The target was a bacterial DUF493 domain-containing protein. The site lay across its beta sheet, taking in a loop between two strands, the flexible-looking N-terminal stretch and the edge of a helix.

Target sequence: MRRIKEFDDSLEISYPCVWQYKIIGNNADVLRDSVENVINTEKFMLSVSNKSSKGKFVSYNLAVTVESNEHRLELFDRLKKIKEVKMIL

The starting design was a 93-residue minibinder with three helices.

Starting sequence: SLRERFTKILFNFLNDKVLEALDEGKSTDEAMIEGARSLLELWAANKGNSPIQYGIAAVLIRNILTAIADESPGLKEELKRLMAEYGLEYDDN

Modelled complex:
Amino acid sequence: MRRIKEFDDSLEISYPCVWQYKIIGNNADVLRDSVENVINTEKFMLSVSNKSSKGKFVSYNLAVTVESNEHRLELFDRLKKIKEVKMIL
Amino acid sequence: SLRERFTKILFNFLNDKVLEALDEGKSTDEAMIEGARSLLELWAANKGNSPIQYGIAAVLIRNILTAIADESPGLKEELKRLMAEYGLEYDDN
Repeated sequence: MRRIKEFDDSLEISYPCVWQYKIIGNNADVLRDSVENVINTEKFMLSVSNKSSKGKFVSYNLAVTVESNEHRLELFDRLKKIKEVKMIL
Repeated sequence: SLRERFTKILFNFLNDKVLEALDEGKSTDEAMIEGARSLLELWAANKGNSPIQYGIAAVLIRNILTAIADESPGLKEELKRLMAEYGLEYDDN
């Protein structure tokens, strides 16, 4: 899950913060290994969020501490390039 | 905060709907649109329940879908049209 901006008149994102993504793929073990390999230098937690009813897909919740907006965008770009990643939310 | 928890609940709902659409054989684009529509339909179905909660949910859903549209340029116009269908304005800024 991305850190969703709270919609309030004056709220701002304070860094560092924990950013969350939903990462979807169709092979749970391969997906976990691939994501961990890409982000192994980051402070993170990765856990299963849900599995589809027919078992074809798994969603992981990735919680990662980001130090700046630039860090966050660079991380998203790295994750998006992973072959085993079907979608990122 | 209550808003952060509510955002997480809405985001989990979206994730679950996208996941099921993919399981049904939908493309990633179709799954995203179907998930977004499901979220908006859930919100619209609760219009009469709590005006405060309905209003907070609208803000949170707008933020979720705007962020997704910004990161999915190929779907941006369709997501904007879908949000407008339910009376939510896309934030271009």

Every structure and binding outcome here came from computation, not from experiment. All swaps were in the binder, and each variant was compared with the parent sequence, the best design up to that point.

## Variant 1: positions 4, 7 and 23

With p.Glu4His, p.Thr7Tyr and p.Asp23Trp in place, the target was predicted to be engaged far worse than by the parent sequence. No reliable complex emerged. In helix 1, binder Glu4 had formed a salt bridge with target Arg3, Thr7 had touched target Ile4, and Asp23 had hydrogen-bonded to target Ser52 and the loop backbone beyond it. Tryptophan cannot reproduce that carboxylate network, a plausible but unisolated cause.

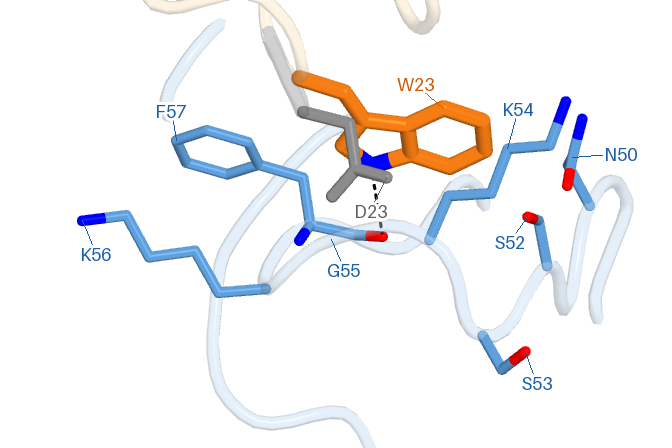
p.Asp23Trp beside target Ser52 to Phe57, with the old side chain gray, the new one orange and target residues blue. Here and below, any dashes link polar atoms that lie close in one sampled model; the description keeps to bonds found in a majority of the models.

## Variant 2: positions 3, 15 and 62

Together, p.Arg3Met, p.Asn15Leu and p.Arg62Trp weakened predicted binding. Binder Asn15 had rested against target Lys22 and Leu89 and hydrogen-bonded to target Ser59. Leucine still packed there but could not make the bond, and the binder shifted, also losing its Asn12 bond to target Lys22. Binder Met3 reached target Phe7, while Trp62 found no lasting partner.

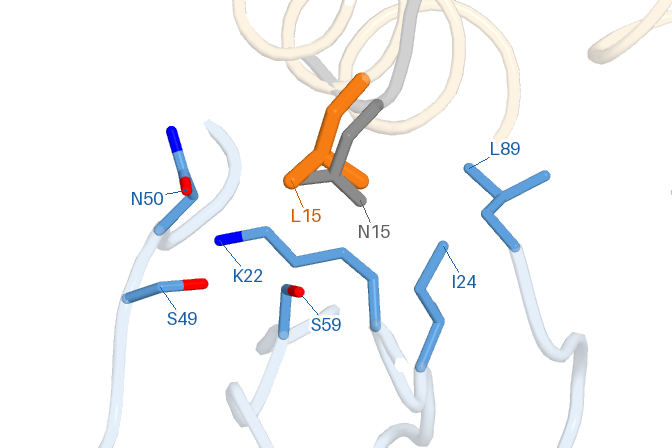
p.Asn15Leu among target Lys22, Ile24, Asn50 and Ser59.

## Variant 3: positions 1 and 12

Introducing p.Ser1Tyr and p.Asn12Tyr greatly decreased predicted affinity. Binder position 1 stayed out of contact. At binder position 12, a hydrogen bond to target Lys22 gave way to a ring lying against target Asn50. The binder moved, and its Asn15 replaced Asp16 in bonding to target Asn50, suggesting that the bulky ring disturbed this polar patch.

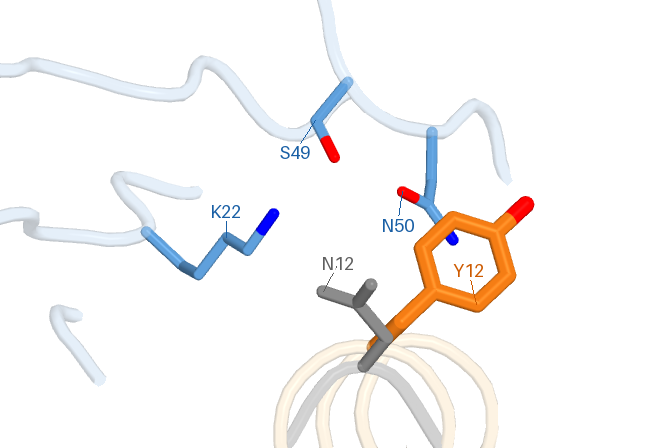
p.Asn12Tyr near target Lys22, Ser49 and Asn50.

## Variant 4: positions 23 and 60

Predicted affinity after p.Asp23Glu and p.Leu60Ala stood above that of the parent sequence, and both swaps were carried forward. The longer Glu23 kept the bonds to target Ser52 and the Lys56 backbone but gave up those to the Ser53 and Lys54 backbone. Binder Phe11 gained contact with target Gln20, while position 60, in helix 3, touched the target neither before nor after. These contacts did not clearly explain the gain.

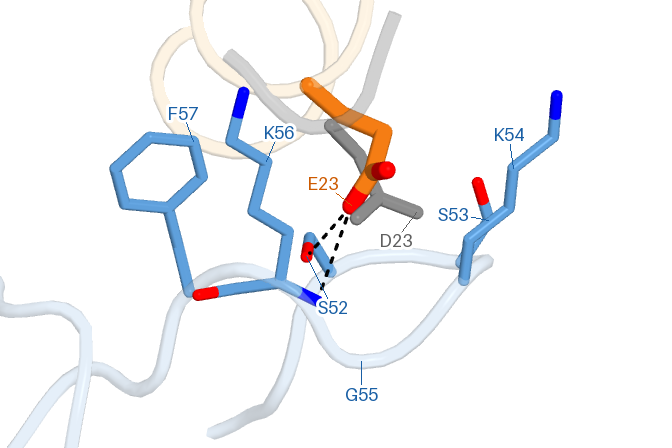
p.Asp23Glu at the target loop from Ser52 to Phe57.

## Variant 5: positions 15 and 20

With p.Asn15Leu and p.Glu20Lys, modelled engagement was far poorer than with the parent sequence, which was retained. Binder Leu15 forfeited hydrogen bonds to target Ser49 and Ser59, and Lys20 lost the hold Glu20 had on target Ser53. The binder shifted, as it had with Leu15 before. Lysine may also have been repelled by the target's lysine-rich loop.

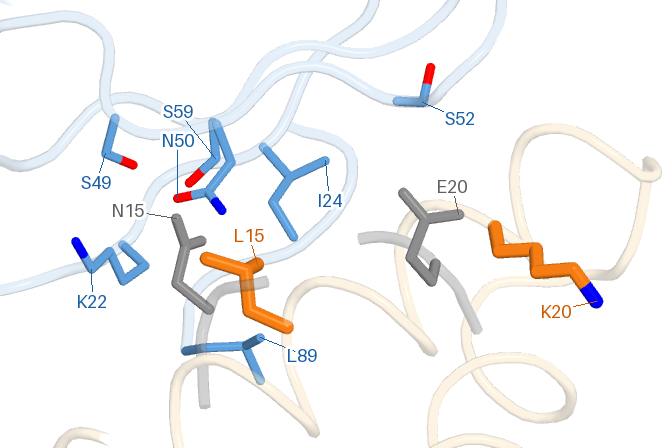
p.Asn15Leu and p.Glu20Lys with target Lys22, Ser49, Ser52 and Ser59.

## Variant 6: positions 12, 16 and 20

The swaps p.Asn12Gly, p.Asp16Glu and p.Glu20Leu weakened computed binding. These helix 1 positions had hydrogen-bonded to target Lys22, Asn50 and Ser53, respectively. Glycine made no lasting contact, and the other two only grazed their former partners. Stripping a row of polar contacts probably mattered, and glycine can also destabilize a helix.

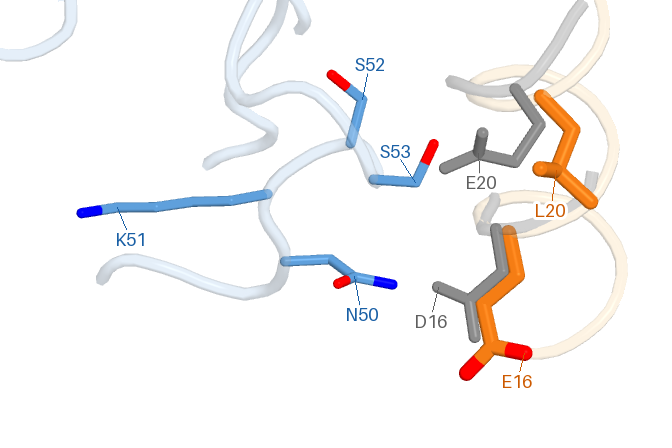
p.Glu20Leu and p.Asp16Glu facing target Asn50 to Ser53.

## Variant 7: positions 19, 28 and 59

Introducing p.Leu19Glu, p.Thr28Val and p.Val59Arg sharply decreased expected affinity. The complex could not be modelled with confidence. Binder Leu19 had nestled against target Ile24, Phe57 and neighboring sheet residues, where burying a charge would likely be costly. Binder Thr28 had touched target Lys86 and Met87, and Val59 had touched target Phe7, so other causes remained possible.

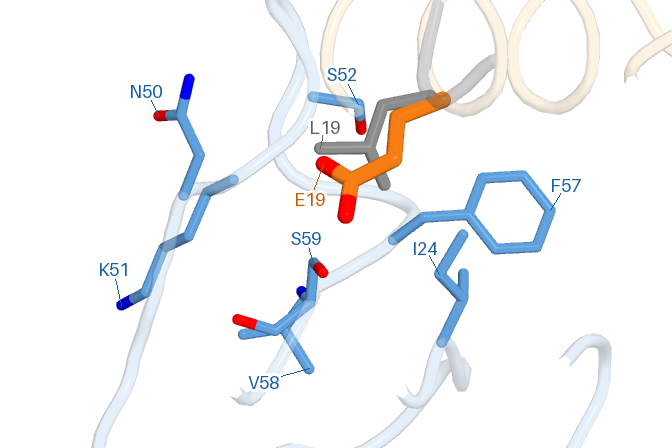
p.Leu19Glu, laid onto the parent sequence's pose, among target Ile24, Asn50, Phe57 and Ser59.

## Variant 8: positions 28 and 66

Computed affinity after p.Thr28Lys and p.Thr66Asp fell far below that of the parent sequence. In helix 2, Thr28 had fitted against target Lys86 and Met87, which lysine only brushed, perhaps because of its length and like charge. Binder position 66 made no lasting contact either way, yet nearby Ala67 and Asp70 lost target Trp19 and Arg72. Either swap could have contributed.

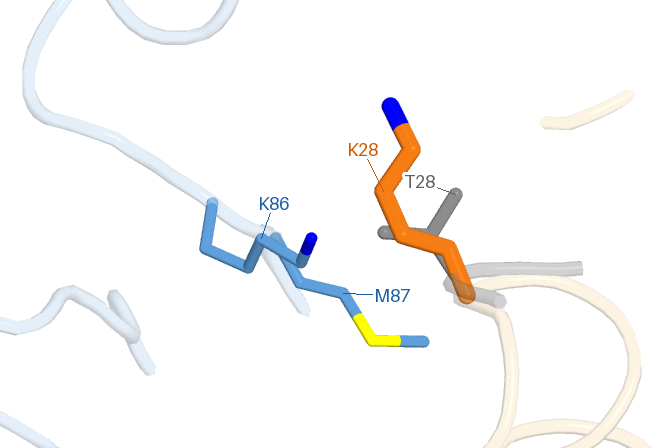
p.Thr28Lys beside target Lys86 and Met87.

## Variant 9: positions 16, 20 and 62

With p.Asp16Glu, p.Glu20Asp and p.Arg62Tyr, the target was predicted to be engaged about as well as by the parent sequence, which stayed. The two acids lost their bonds to target Asn50 and Ser53, while binder Tyr62 settled against target Ile4 and Leu11. Either those bonds were dispensable or the new packing compensated. Because Glu16 was tolerated here, Gly12 or Leu20 became likelier causes of the decline in variant 6.

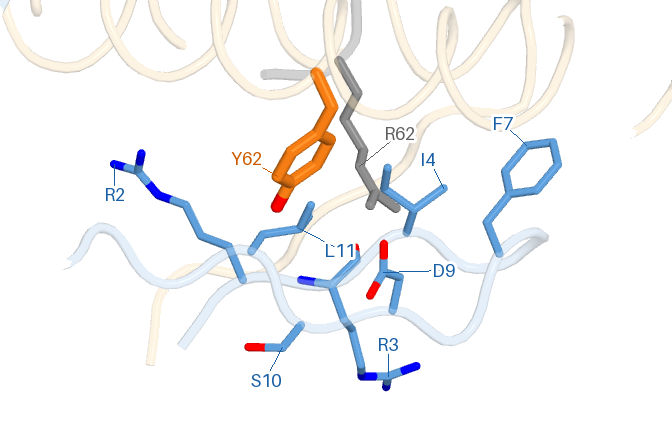
p.Arg62Tyr near target Ile4, Phe7 and Leu11.

## Variant 10: positions 54 and 88

The pair p.Tyr54Glu and p.Leu88Met left predicted binding essentially unchanged and was not kept. Neither binder position, one in helix 3 and one in the tail, held a steady target contact before or after. Binder Val59 lost its contact with target Phe7 at no evident cost.

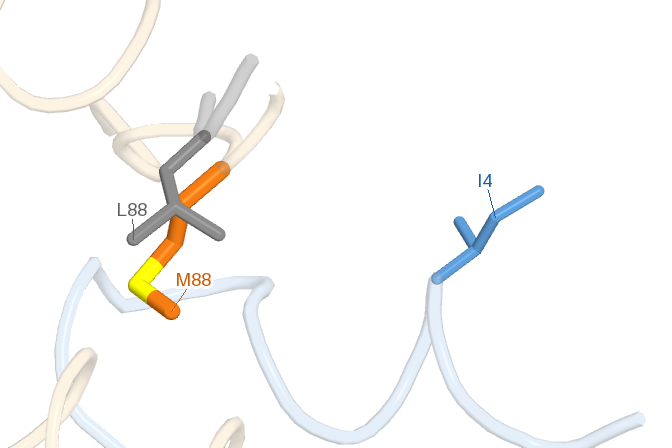
p.Leu88Met with target Ile4.

## Variant 11: positions 12 and 51

Introducing p.Asn12Glu and p.Pro51Phe decreased modelled affinity. Binder Glu12 turned the hydrogen bond with target Lys22 into a salt bridge and added a bond to target Ser49, while Phe51 merely grazed target Phe7. However, binder Ala67 and Asp70 again lost target Trp19 and Arg72. Replacing the proline may have altered helix 3, outweighing an attractive local gain.

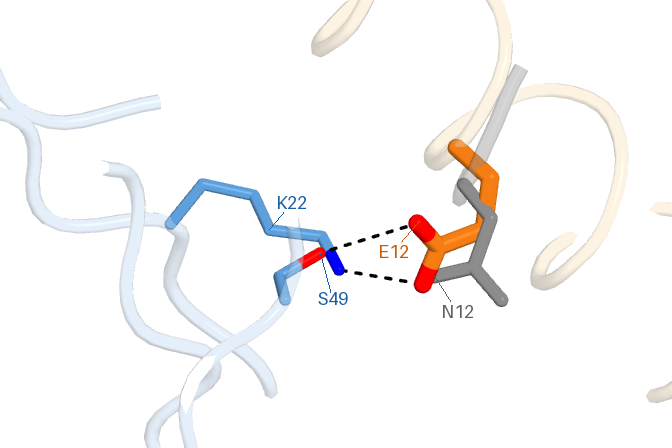
p.Asn12Glu with target Lys22 and Ser49.

## Variant 12: positions 19, 59 and 62

Expected affinity after p.Leu19Val, p.Val59Arg and p.Arg62Tyr stood roughly level with that of the parent sequence, which remained in place. Binder Val19 kept only target Ile24 and Ser52 from leucine's broad footprint. Binder Arg59 skimmed target Glu6, and Tyr62 took over contact with target Phe7. A smaller hydrophobic residue thus seemed acceptable at 19, and Arg59 alone was unlikely to explain variant 7.

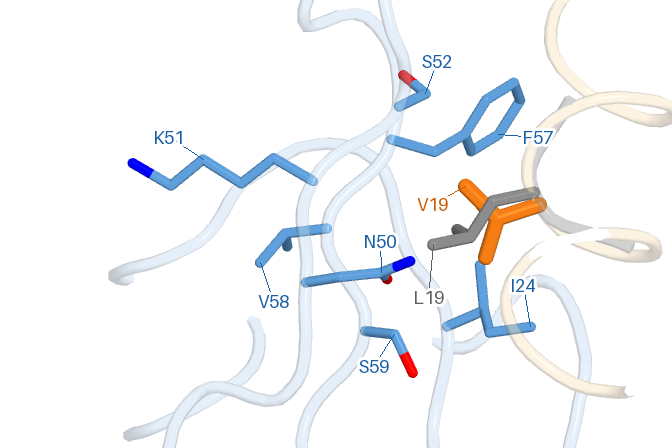
p.Leu19Val among target Ile24, Ser52 and Phe57.

## Variant 13: positions 59 and 62

With p.Val59Leu and p.Arg62Tyr, predicted engagement about matched that of the parent sequence, and neither swap was adopted. Binder Leu59 traded target Phe7 for Ile4 and Leu11. Binder Tyr62, unlike the loosely placed arginine, lay along target Arg2 to Ile4 and Leu11, bonding to the Arg3 backbone. Extra contacts here brought no clear benefit, possibly because this target segment was mobile.

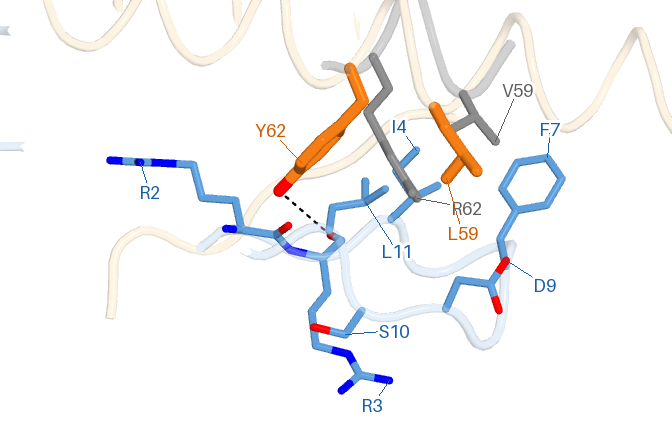
p.Arg62Tyr and p.Val59Leu by target Arg2, Arg3, Ile4 and Leu11.

## Variant 14: positions 67, 71 and 91

Together, p.Ala67Ile, p.Glu71Gln and p.Asp91Arg strengthened predicted binding, and all three entered the parent sequence. In helix 3, Ile67 kept alanine's contact with target Trp19 and also reached target Leu11. Binder Gln71 stayed against target Phe76 but lost the salt bridge to target Arg72. In the binder's tail, Arg91 formed a new one with target Asp8. Fuller hydrophobic packing and better charge matching were both plausible explanations, and neither was isolated.

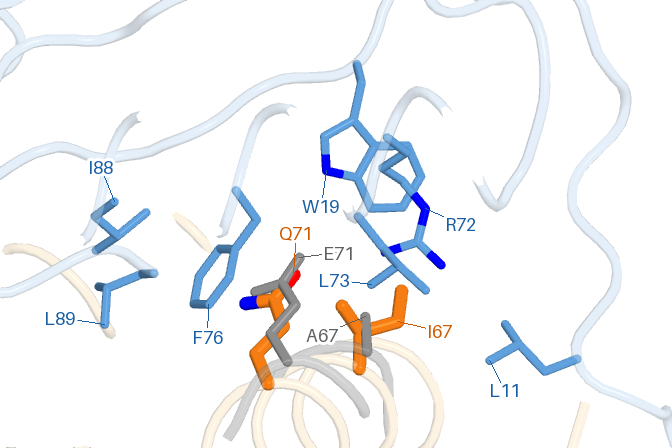
p.Glu71Gln and p.Ala67Ile near target Leu11, Trp19, Arg72 and Phe76.

## Variant 15: positions 54 and 71

Introducing p.Tyr54Asn and p.Gln71Val left computed affinity about the same, so the parent sequence stood. Binder position 54 lost only a faint contact with target Ile4. Binder Val71 leaned on target Phe76 as glutamine had, suggesting that this contact did not require a polar group.

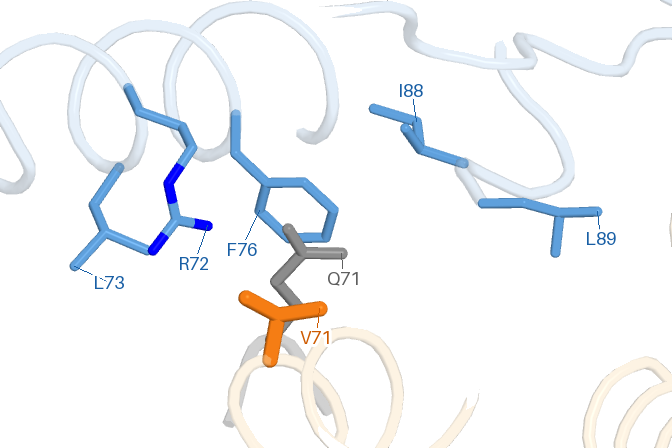
p.Gln71Val beside target Arg72 and Phe76.

## Variant 16: positions 19 and 23

Predicted affinity after p.Leu19Tyr and p.Glu23Gln stood far below that of the parent sequence. Binder Tyr19 still covered target Ile24 and Phe57 but left Ser52. Binder Gln23 also lost target Ser52, bonding instead to the target's Lys56 and Phe57 backbone. Binder Asn15 and Glu20 lost bonds to target Ser59 and Ser53. Crowding by the ring, loss of the charge, or both may have disrupted the fit.

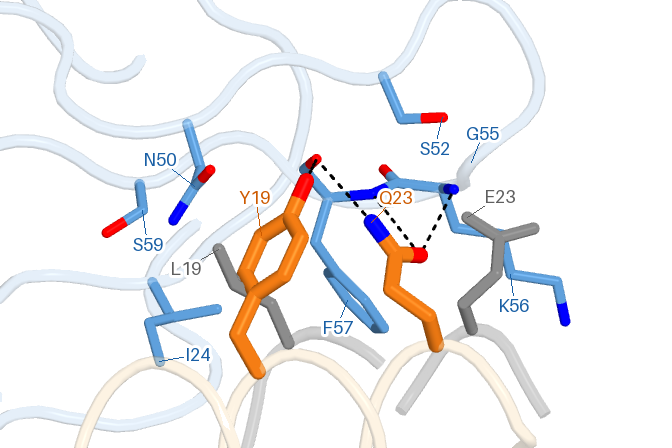
p.Leu19Tyr and p.Glu23Gln among target Ile24, Ser52, Lys56 and Phe57.

## The resulting design

Variant 14 was the best overall, carrying p.Asp23Glu, p.Leu60Ala, p.Ala67Ile, p.Glu71Gln and p.Asp91Arg. It was predicted to bind far better than the starting design, with a confidently modelled interface.

Final sequence: SLRERFTKILFNFLNDKVLEALEEGKSTDEAMIEGARSLLELWAANKGNSPIQYGIAAVAIRNILTIIADQSPGLKEELKRLMAEYGLEYRDN

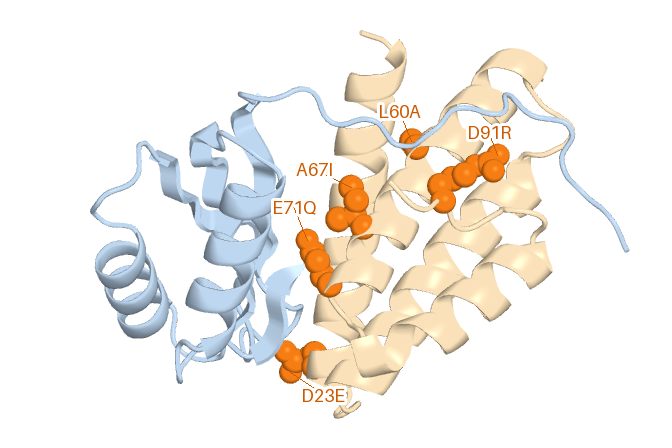
The final complex, with the target pale blue, the binder pale orange and side chains that differ from the start as orange spheres.

## What the target wanted

The predictions favored a helix laid across the target's sheet, with a modest hydrophobic residue, leucine or valine, at binder position 19 against target Ile24. Binder Phe11, Val18, Leu22, Thr28 and Met32 extended this packing, chiefly over target Met87 and Leu89, although of these only Thr28 was varied. The favored polar partners were binder Asn12 for target Lys22, Asn15 for target Ser49 and Ser59, and acids at 20 and 23 for the target's Ser52 to Lys56 loop. On the other flank, the best model placed binder Ile67 against target Leu11 and Trp19, and binder Arg91 opposite target Asp8.

The predictions argued against designs with a charge or large ring at binder position 19, leucine at 15, tyrosine or glycine at 12, lysine at 20 or 28, or no acid at 23. Because swaps always came in groups, these preferences remained inferences. Variants that changed binder position 54 or added packing against the target's N-terminal stretch through Tyr62 brought no predicted gain.